Shaping a nanobody against a DUF2087 domain-containing protein

Our target is a DUF2087 domain-containing protein, and the sequence we use may be just one domain of it: MEIIKFPFDSVAFFERCVRNKTIPRNDFEKQAILMRLIEDFKDDTFYSEQDVDGSIKKYFEDYALLRREFVNFGYMGRDASGAKYWVTKRKLTKEDVSKNTILRRHAKVFGVLDEK

The binder is a nanobody, numbered sequentially along its chain, and it starts as: QVQLVESGGGLVQAGGSLRLSCAASGFTVSSYMMYWYRQAPGKEREWVAAILKKTGSAEYADSVKGRFTISRDNAKNTVYLQMNSLKPEDTAVYYCYVYKDGEYWGQGTQVTVSA

Here is the predicted structure of the unmutated complex.
């Protein structure tokens, strides 16, 4: 398993996004946001939607978007009703990127994958 | 090498029961949250149940709560899903799942519940 290393300063990037109140449109850049946010959640724990939203609200106003992106990109699992959330993963792998068509396309801008 | 092998699926009439097994190798089941998911034809895969690593406590999707029980046998390194009061809408392929250093899915076991 190979872990993706961002080719930019992800800490500085997160701080700029928080300061500017912007969520990046590029899905690869969005991973840096999600990976920092997921650090605030514990393993072996089930969270309500309110819990997840409350944590994200510390940084971003559009918490519902980011809550959905946690699930979309596999950082969290969710039950069918959306009543329960839990941490699934904390790191982005090359396999994660290669399996997602849009994420792979967006990651190409940064040269983190082979050009094949 | 992590492997998950489900068994115990089959055809059963509504109101009946089945017990699914997930035999794990390459890791210790009590060291990770373990999950059951299911996928009906033409639908997205949905979470069914989880067993917490530290306490062994269970969590369930609302649609199965009170009818299904997740458990584990640490000596056999196996996770179970006891399914009671089965309904036609429970018809699906059931998957055992763990996230360790990546995602690992079993091959799935078919459960078919006839009216």
């Amino acid at each position: 398993m190979e872990i993706i290393k961002f080719p930019f300063d992800s800490v500085a990037f997160f701080e700029r996004c928080v300061r500017n109140k912007t969520i990046p449109r590029n899905d690869f850049e969005k991973q840096a946001i999600l990976m920092r946010l997921i650090e605030d959640f514990k393993d072996d724990t089930f969270y309500s939607e309110q819990d997840v939203d409350g944590s994200i609200k510390k940084y971003f106003e559009d918490y519902a978007l980011l809550r959905r992106e946690f699930v979309n990109f596999g950082y969290m699992g969710r039950d069918a009703s959306g009543a329960k959330y839990w941490v699934t993963k904390r790191k982005l792998t090359k396999e994660d990127v290669s399996k997602n068509t849009i994420l792979r396309r967006h990651a190409k801008v940064f040269g983190v994958l082979d050009e094949k | 090498q992590v492997q998950l092998v489900e068994s115990g699926g089959g055809l059963v009439q509504a109101g009946g029961s089945l017990r699914l097994s997930c035999a794990a190798s390459g890791f210790t089941v009590s060291s990770y949250m373990m999950y059951w998911y299911r996928q009906a034809p033409g639908k997205e895969r949905e979470w069914v149940a989880a067993i917490l690593k530290k306490t062994g406590s269970a969590e369930y999707a609302d649609s199965v709560k009170g009818r299904f029980t997740i458990s584990r046998d640490n000596a056999k390194n196996t996770v179970y899903l006891q399914m009671n009061s089965l309904k036609p809408e429970d018809t699906a392929v059931y998957y055992c799942y763990v996230y360790k250093d990546g995602e690992y899915w079993g091959q799935g076991t078919q459960v078919t519940v006839s009216a």

The site spans strands and loops. At the outset, the binder's CDR2 meets target D44 and F46, CDR1 and the framework reach target W86, and CDR3 lies by target M1, T88 and K89. All the structures and binding effects we discuss are computed, not measured. Each step makes swaps in the baseline, the best binder so far.

1. We begin with L52I in CDR2 and Y99D in CDR3, which bring a large predicted loss. L52 rests against target D44 and F46, and Y99 against target T88 and K89, but the variant cannot be placed reliably. Altered branching or the missing ring could be responsible.

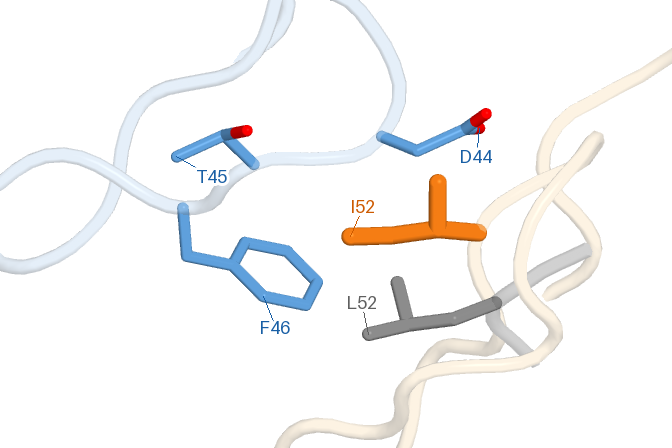
L52I beside target D44, T45 and F46, with the old side chain gray, the new one orange and target residues blue. These views use one predicted model apiece and draw its polar contacts as dashes; only those that persist from model to model count as bonds in the text.

2. M33R in CDR1, with L52F, is predicted to impair binding severely. Both original side chains lie against target D44 and F46, and no dependable pose remains. Two bulkier replacements may crowd this shared patch.

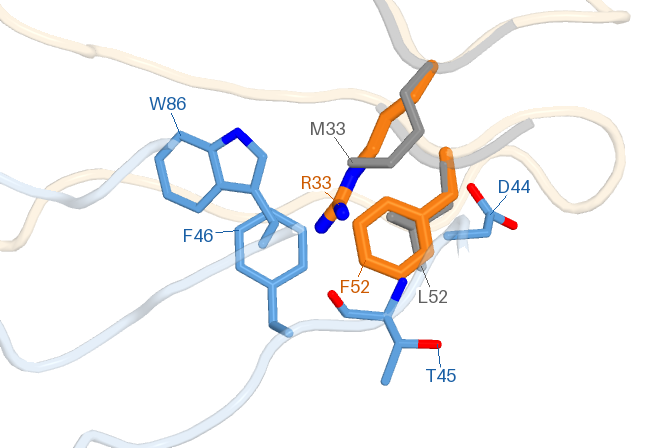
M33R and L52F near target D44, T45, F46 and W86, with the variant laid onto the earlier pose.

3. With M33P and the CDR3 swap D101E, the modelled interaction gets much weaker. M33 contacts target D44 and F46, and D101 contacts target M1; the variant's placement is uncertain. Proline shortens the side chain and constrains the backbone, which may matter here.

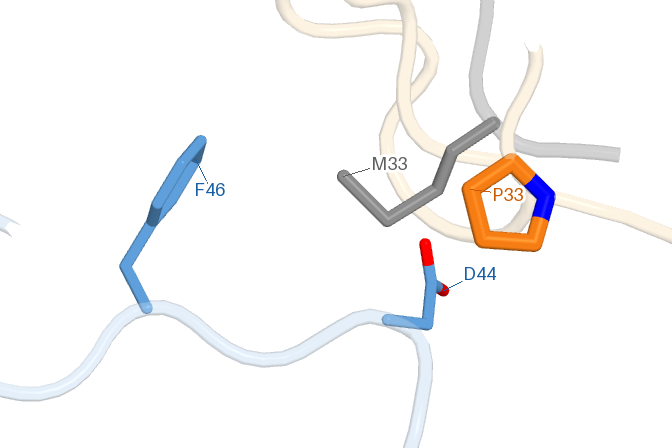
M33P beside target D44 and F46.

4. Y99F with D101E is predicted to bind far more weakly. The old contacts are with target T88, K89 and M1, and the new pose is unreliable. These are conservative swaps, and the contacts do not explain so large a drop.

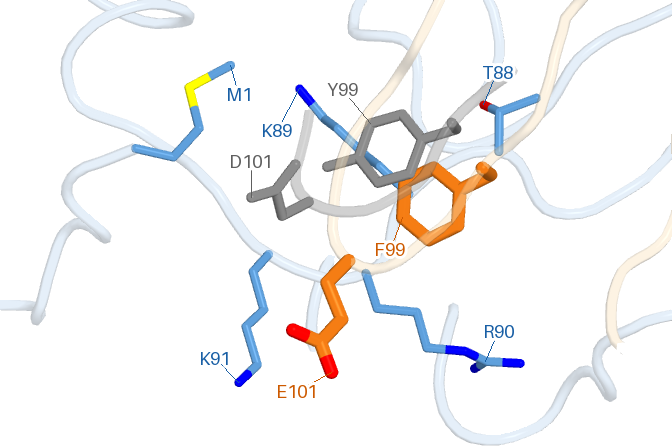
Y99F and D101E near target M1, T88, K89, R90 and K91.

5. L52R, with Y97F in CDR3, gives a predicted gain. Arginine keeps leucine's contacts with target D44 and F46 and adds a hydrogen bond to the D44 backbone, while F97 settles against target T88, which tyrosine only grazed. Elsewhere, binder Y35 and Y99 gain hydrogen bonds to target W86 and D96 respectively, and K53 meets target D43. Either swap may help, and both enter the baseline.

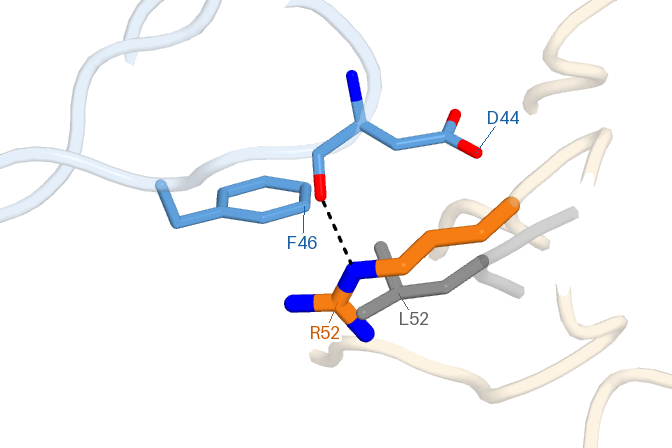
L52R beside target D44 and F46.

6. For Y99R with D101S, we see a large predicted loss. Y99 lies against target T88 and K89 and bonds to D96, and D101 touches target M1; the variant finds no trustworthy pose. Adding positive charge and removing negative charge may suit this lysine-rich loop poorly.

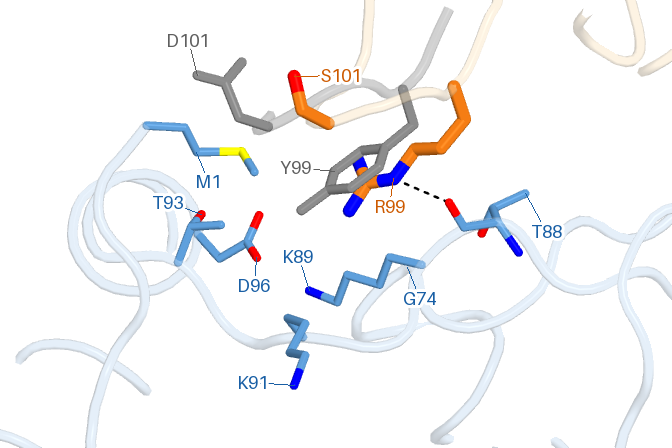
Y99R and D101S near target M1, G74, T88, K89, K91, T93 and D96.

7. R52M and K53R, both in CDR2, are predicted to weaken binding sharply. In the baseline both positions hydrogen-bond to target D44, and K53 forms a salt bridge with target D43. Methionine cannot reproduce arginine's side-chain bond, but without a credible pose we cannot assign blame.

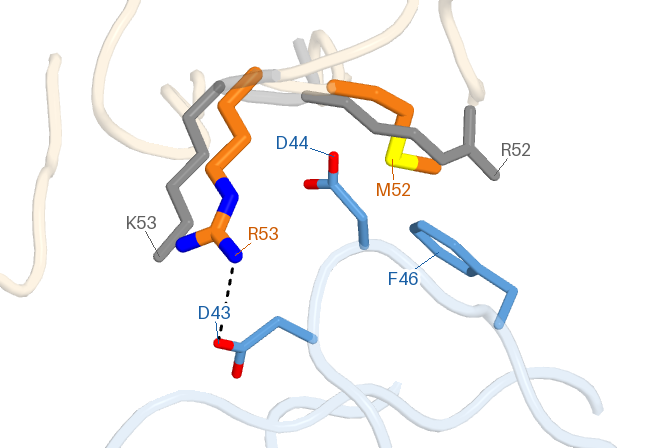
R52M and K53R near target D43, D44 and F46.

8. Y35F in CDR1, with E103S in CDR3, is predicted to improve binding. F35 gives up the hydrogen bond to target W86 but keeps the ring contact. Position 103 trades a glancing contact with target K99 for equally faint ones with M1 and T88. Binder A50 gains contact with target F46, and Y99 exchanges its bond to target D96 for one to the R90 backbone, so the benefit may be indirect. We carry both swaps forward.

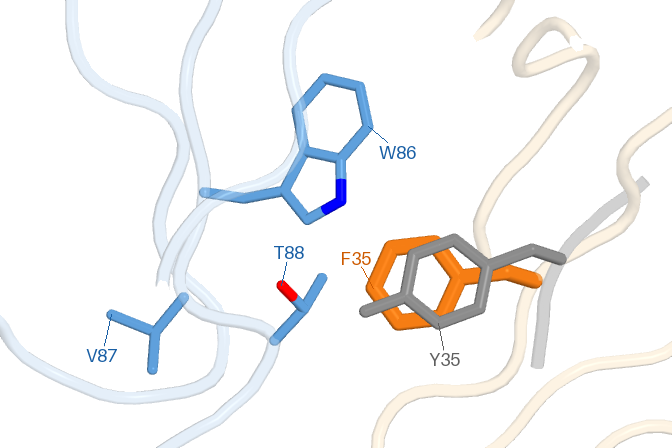
Y35F beside target W86, V87 and T88.

9. With the CDR3 swaps F97Y and Y104G, the modelled interaction gets far weaker. Tyrosine at 97 again only brushes target T88, and glycine loses the hold that Y104 has on target M1. Both nonpolar contacts plausibly matter.

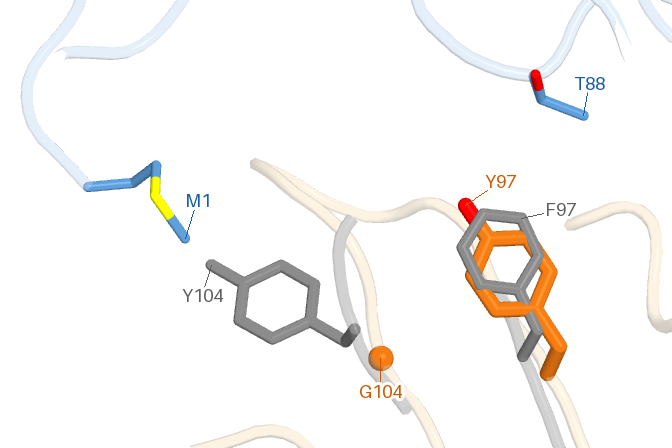
F97Y and Y104G near target M1 and T88.

10. K53Y, with G102A in CDR3, produces a predicted loss. Y53 keeps the backbone hydrogen bond to target D44 but cannot form the salt bridge to D43, and A102 makes no lasting contact where glycine skimmed target M1. The pose shifts: binder M33 and F35 gain contacts, but framework W47 leaves target F46, D79 and W86.

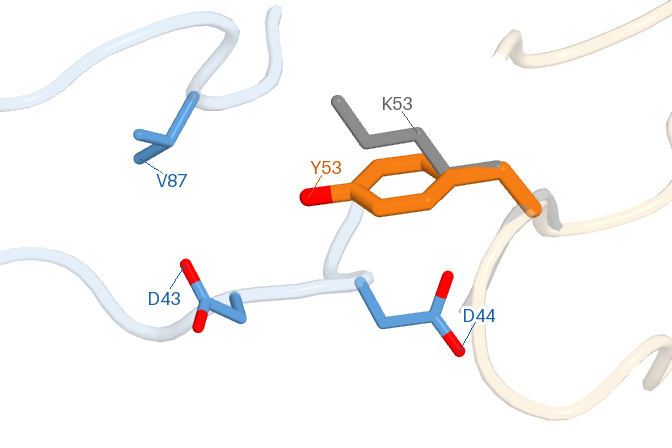
K53Y near target D43, D44 and V87, with the old binder laid onto the new pose.

11. F35W with K53H is predicted to bind much more weakly. F35 lies against target W86 and K53 pairs with target D43, whereas the variant has no reliable placement. Tryptophan may be too large, and mostly neutral histidine is a poor substitute for lysine's charge.

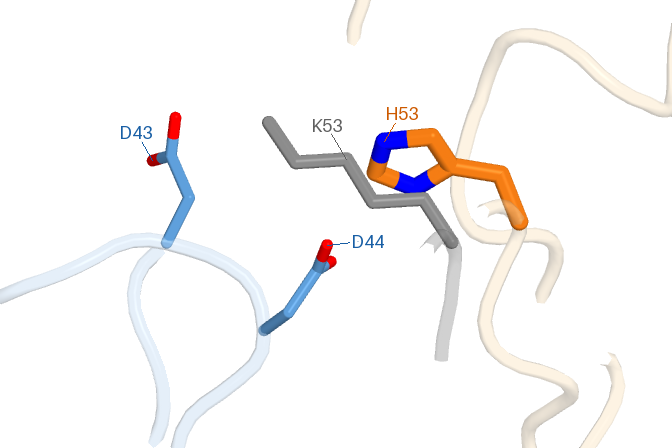
K53H beside target D43 and D44.

12. E59K in CDR2, with Y104I, brings a heavy predicted loss. K59 still touches target F46, but reversing the charge removes the salt bridge to target K84, and binder W47 and Y60 lose K84 too. I104 also lets go of target M1, so both ends of the interface suffer.

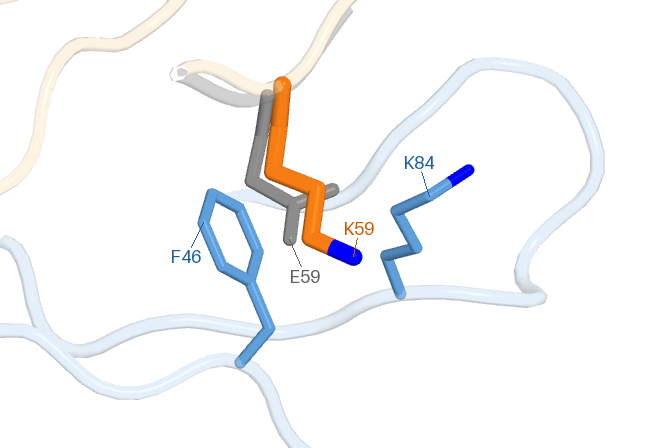
E59K beside target F46 and K84.

13. Y99F with D101N is predicted to impair binding. F99 lies along target V87 through R90 but loses tyrosine's hydrogen bonds to the R90 and K91 backbone. N101 gains contact with target M1 as binder Y104 loses it. The ring may be worth less without those bonds.

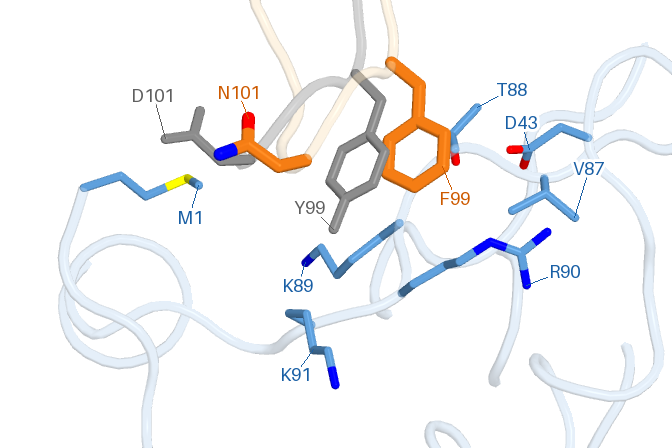
Y99F and D101N near target M1, D43, V87, T88, K89, R90 and K91.

14. Under F35W and Y99E, the modelled interaction weakens greatly. The originals engage target W86 and T88 through K91, and the new pose is uncertain. Despite the basic target residues nearby, an acid at 99 brings no rescue, though tryptophan at 35 could be the obstacle.

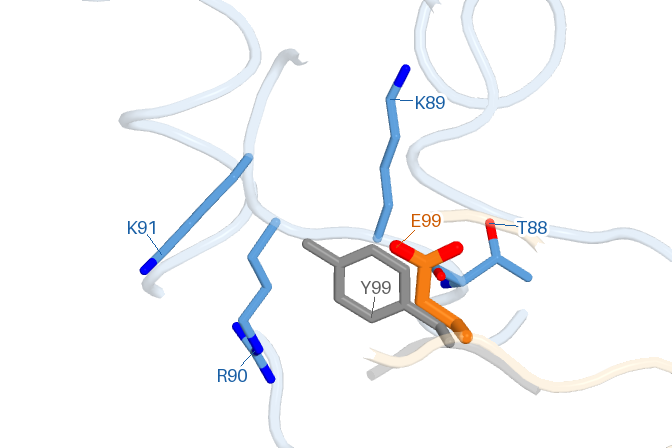
Y99E beside target T88, K89, R90 and K91.

15. Y99A with G102A is predicted to bind more tightly. A99 retains only the contact with target T88, and A102 now rests against target M1. Binder D101 takes over from tyrosine, forming backbone-to-backbone hydrogen bonds with target R90 and K91. Removing the ring may let CDR3 lie closer, though neither swap is tested alone. Both join the baseline.

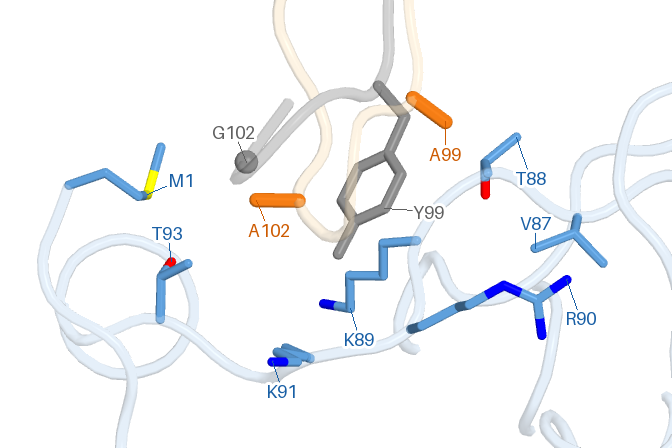
Y99A and G102A near target M1, V87, T88, K89, R90, K91 and T93.

16. D101P with Y104V gives a large predicted loss. Proline, which has no backbone NH to donate, loses the bonds to target R90 and K91, and V104 loses target M1. Binder F97 and A102 also come away, and a new salt bridge from binder K100 to target D43 does not compensate.

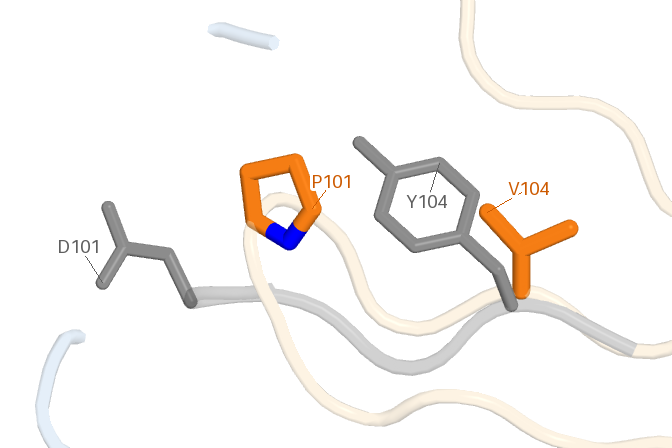
D101P and Y104V, with the old binder laid onto the new pose and no target residue close enough to draw.

17. M33P with A102G is predicted to impair binding greatly. The binder adopts a different pose, with P33 touching target F46 and W86 instead of D44 and F46. G102 loses target M1, suggesting that alanine's methyl group is useful in this baseline.

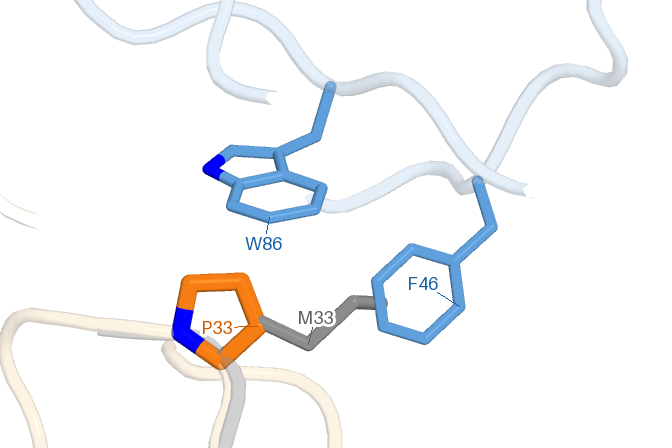
M33P near target F46 and W86, with the old binder laid onto the new pose.

18. R52L with S103H leaves predicted binding about the same. L52 touches target F46 as well as D44, and H103 keeps serine's hydrogen bond to the target T88 backbone while adding one to G74. However, binder F97 loses target T88, Y37 loses its bond to W86, and D101 loses its bond to R90. The changes appear to cancel, and the baseline stays.

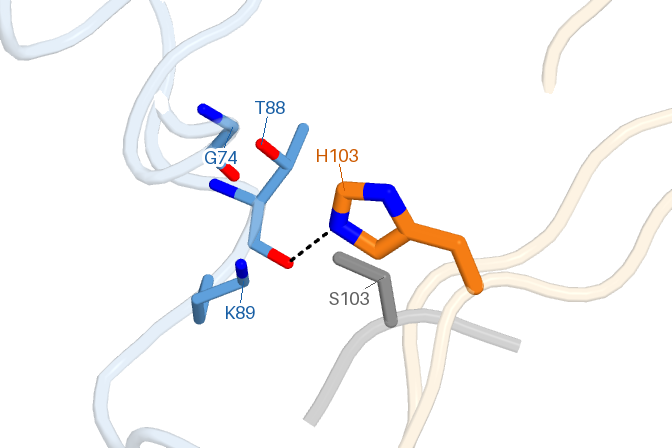
S103H beside target G74, T88 and K89.

The best design comes from step 15 and carries Y35F, L52R, Y97F, Y99A, G102A and E103S. Its interface is modelled with confidence, and it is predicted to bind far more tightly than the start: QVQLVESGGGLVQAGGSLRLSCAASGFTVSSYMMFWYRQAPGKEREWVAAIRKKTGSAEYADSVKGRFTISRDNAKNTVYLQMNSLKPEDTAVYYCFVAKDASYWGQGTQVTVSA

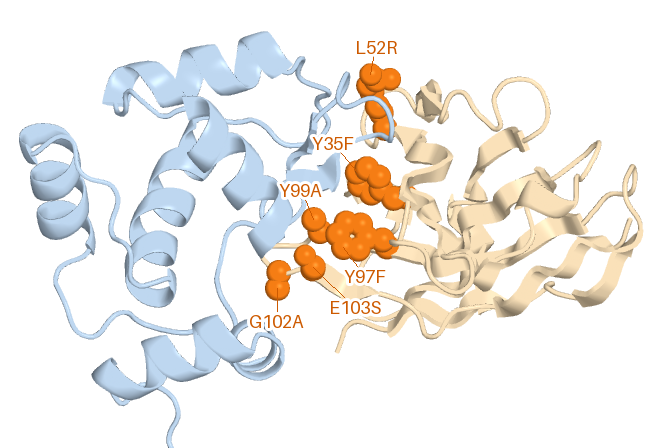
The final complex, with the target pale blue, the binder pale orange and side chains that differ from the start as orange spheres.

So what does this target want? The predictions favor nonpolar cover for target F46 and W86, supplied by binder M33, F35, W47 and A50. At the target's acidic D43 and D44 loop, they favor arginine or leucine at binder 52 and lysine at 53, with backbone hydrogen bonds from 53 and 54. Binder 59 is best left acidic, opposite target K84.

In CDR3, they favor F97 and a small A99 against target T88, S103 or H103 bonding to its backbone, D101 pairing with the backbone of target R90 and K91, and A102 and Y104 against target M1. They disfavor proline at binder 33 or 101, tryptophan at 35, charge at 99, and loss of the ring at 104. Because every swap comes with a partner, these preferences remain inferences from pairs.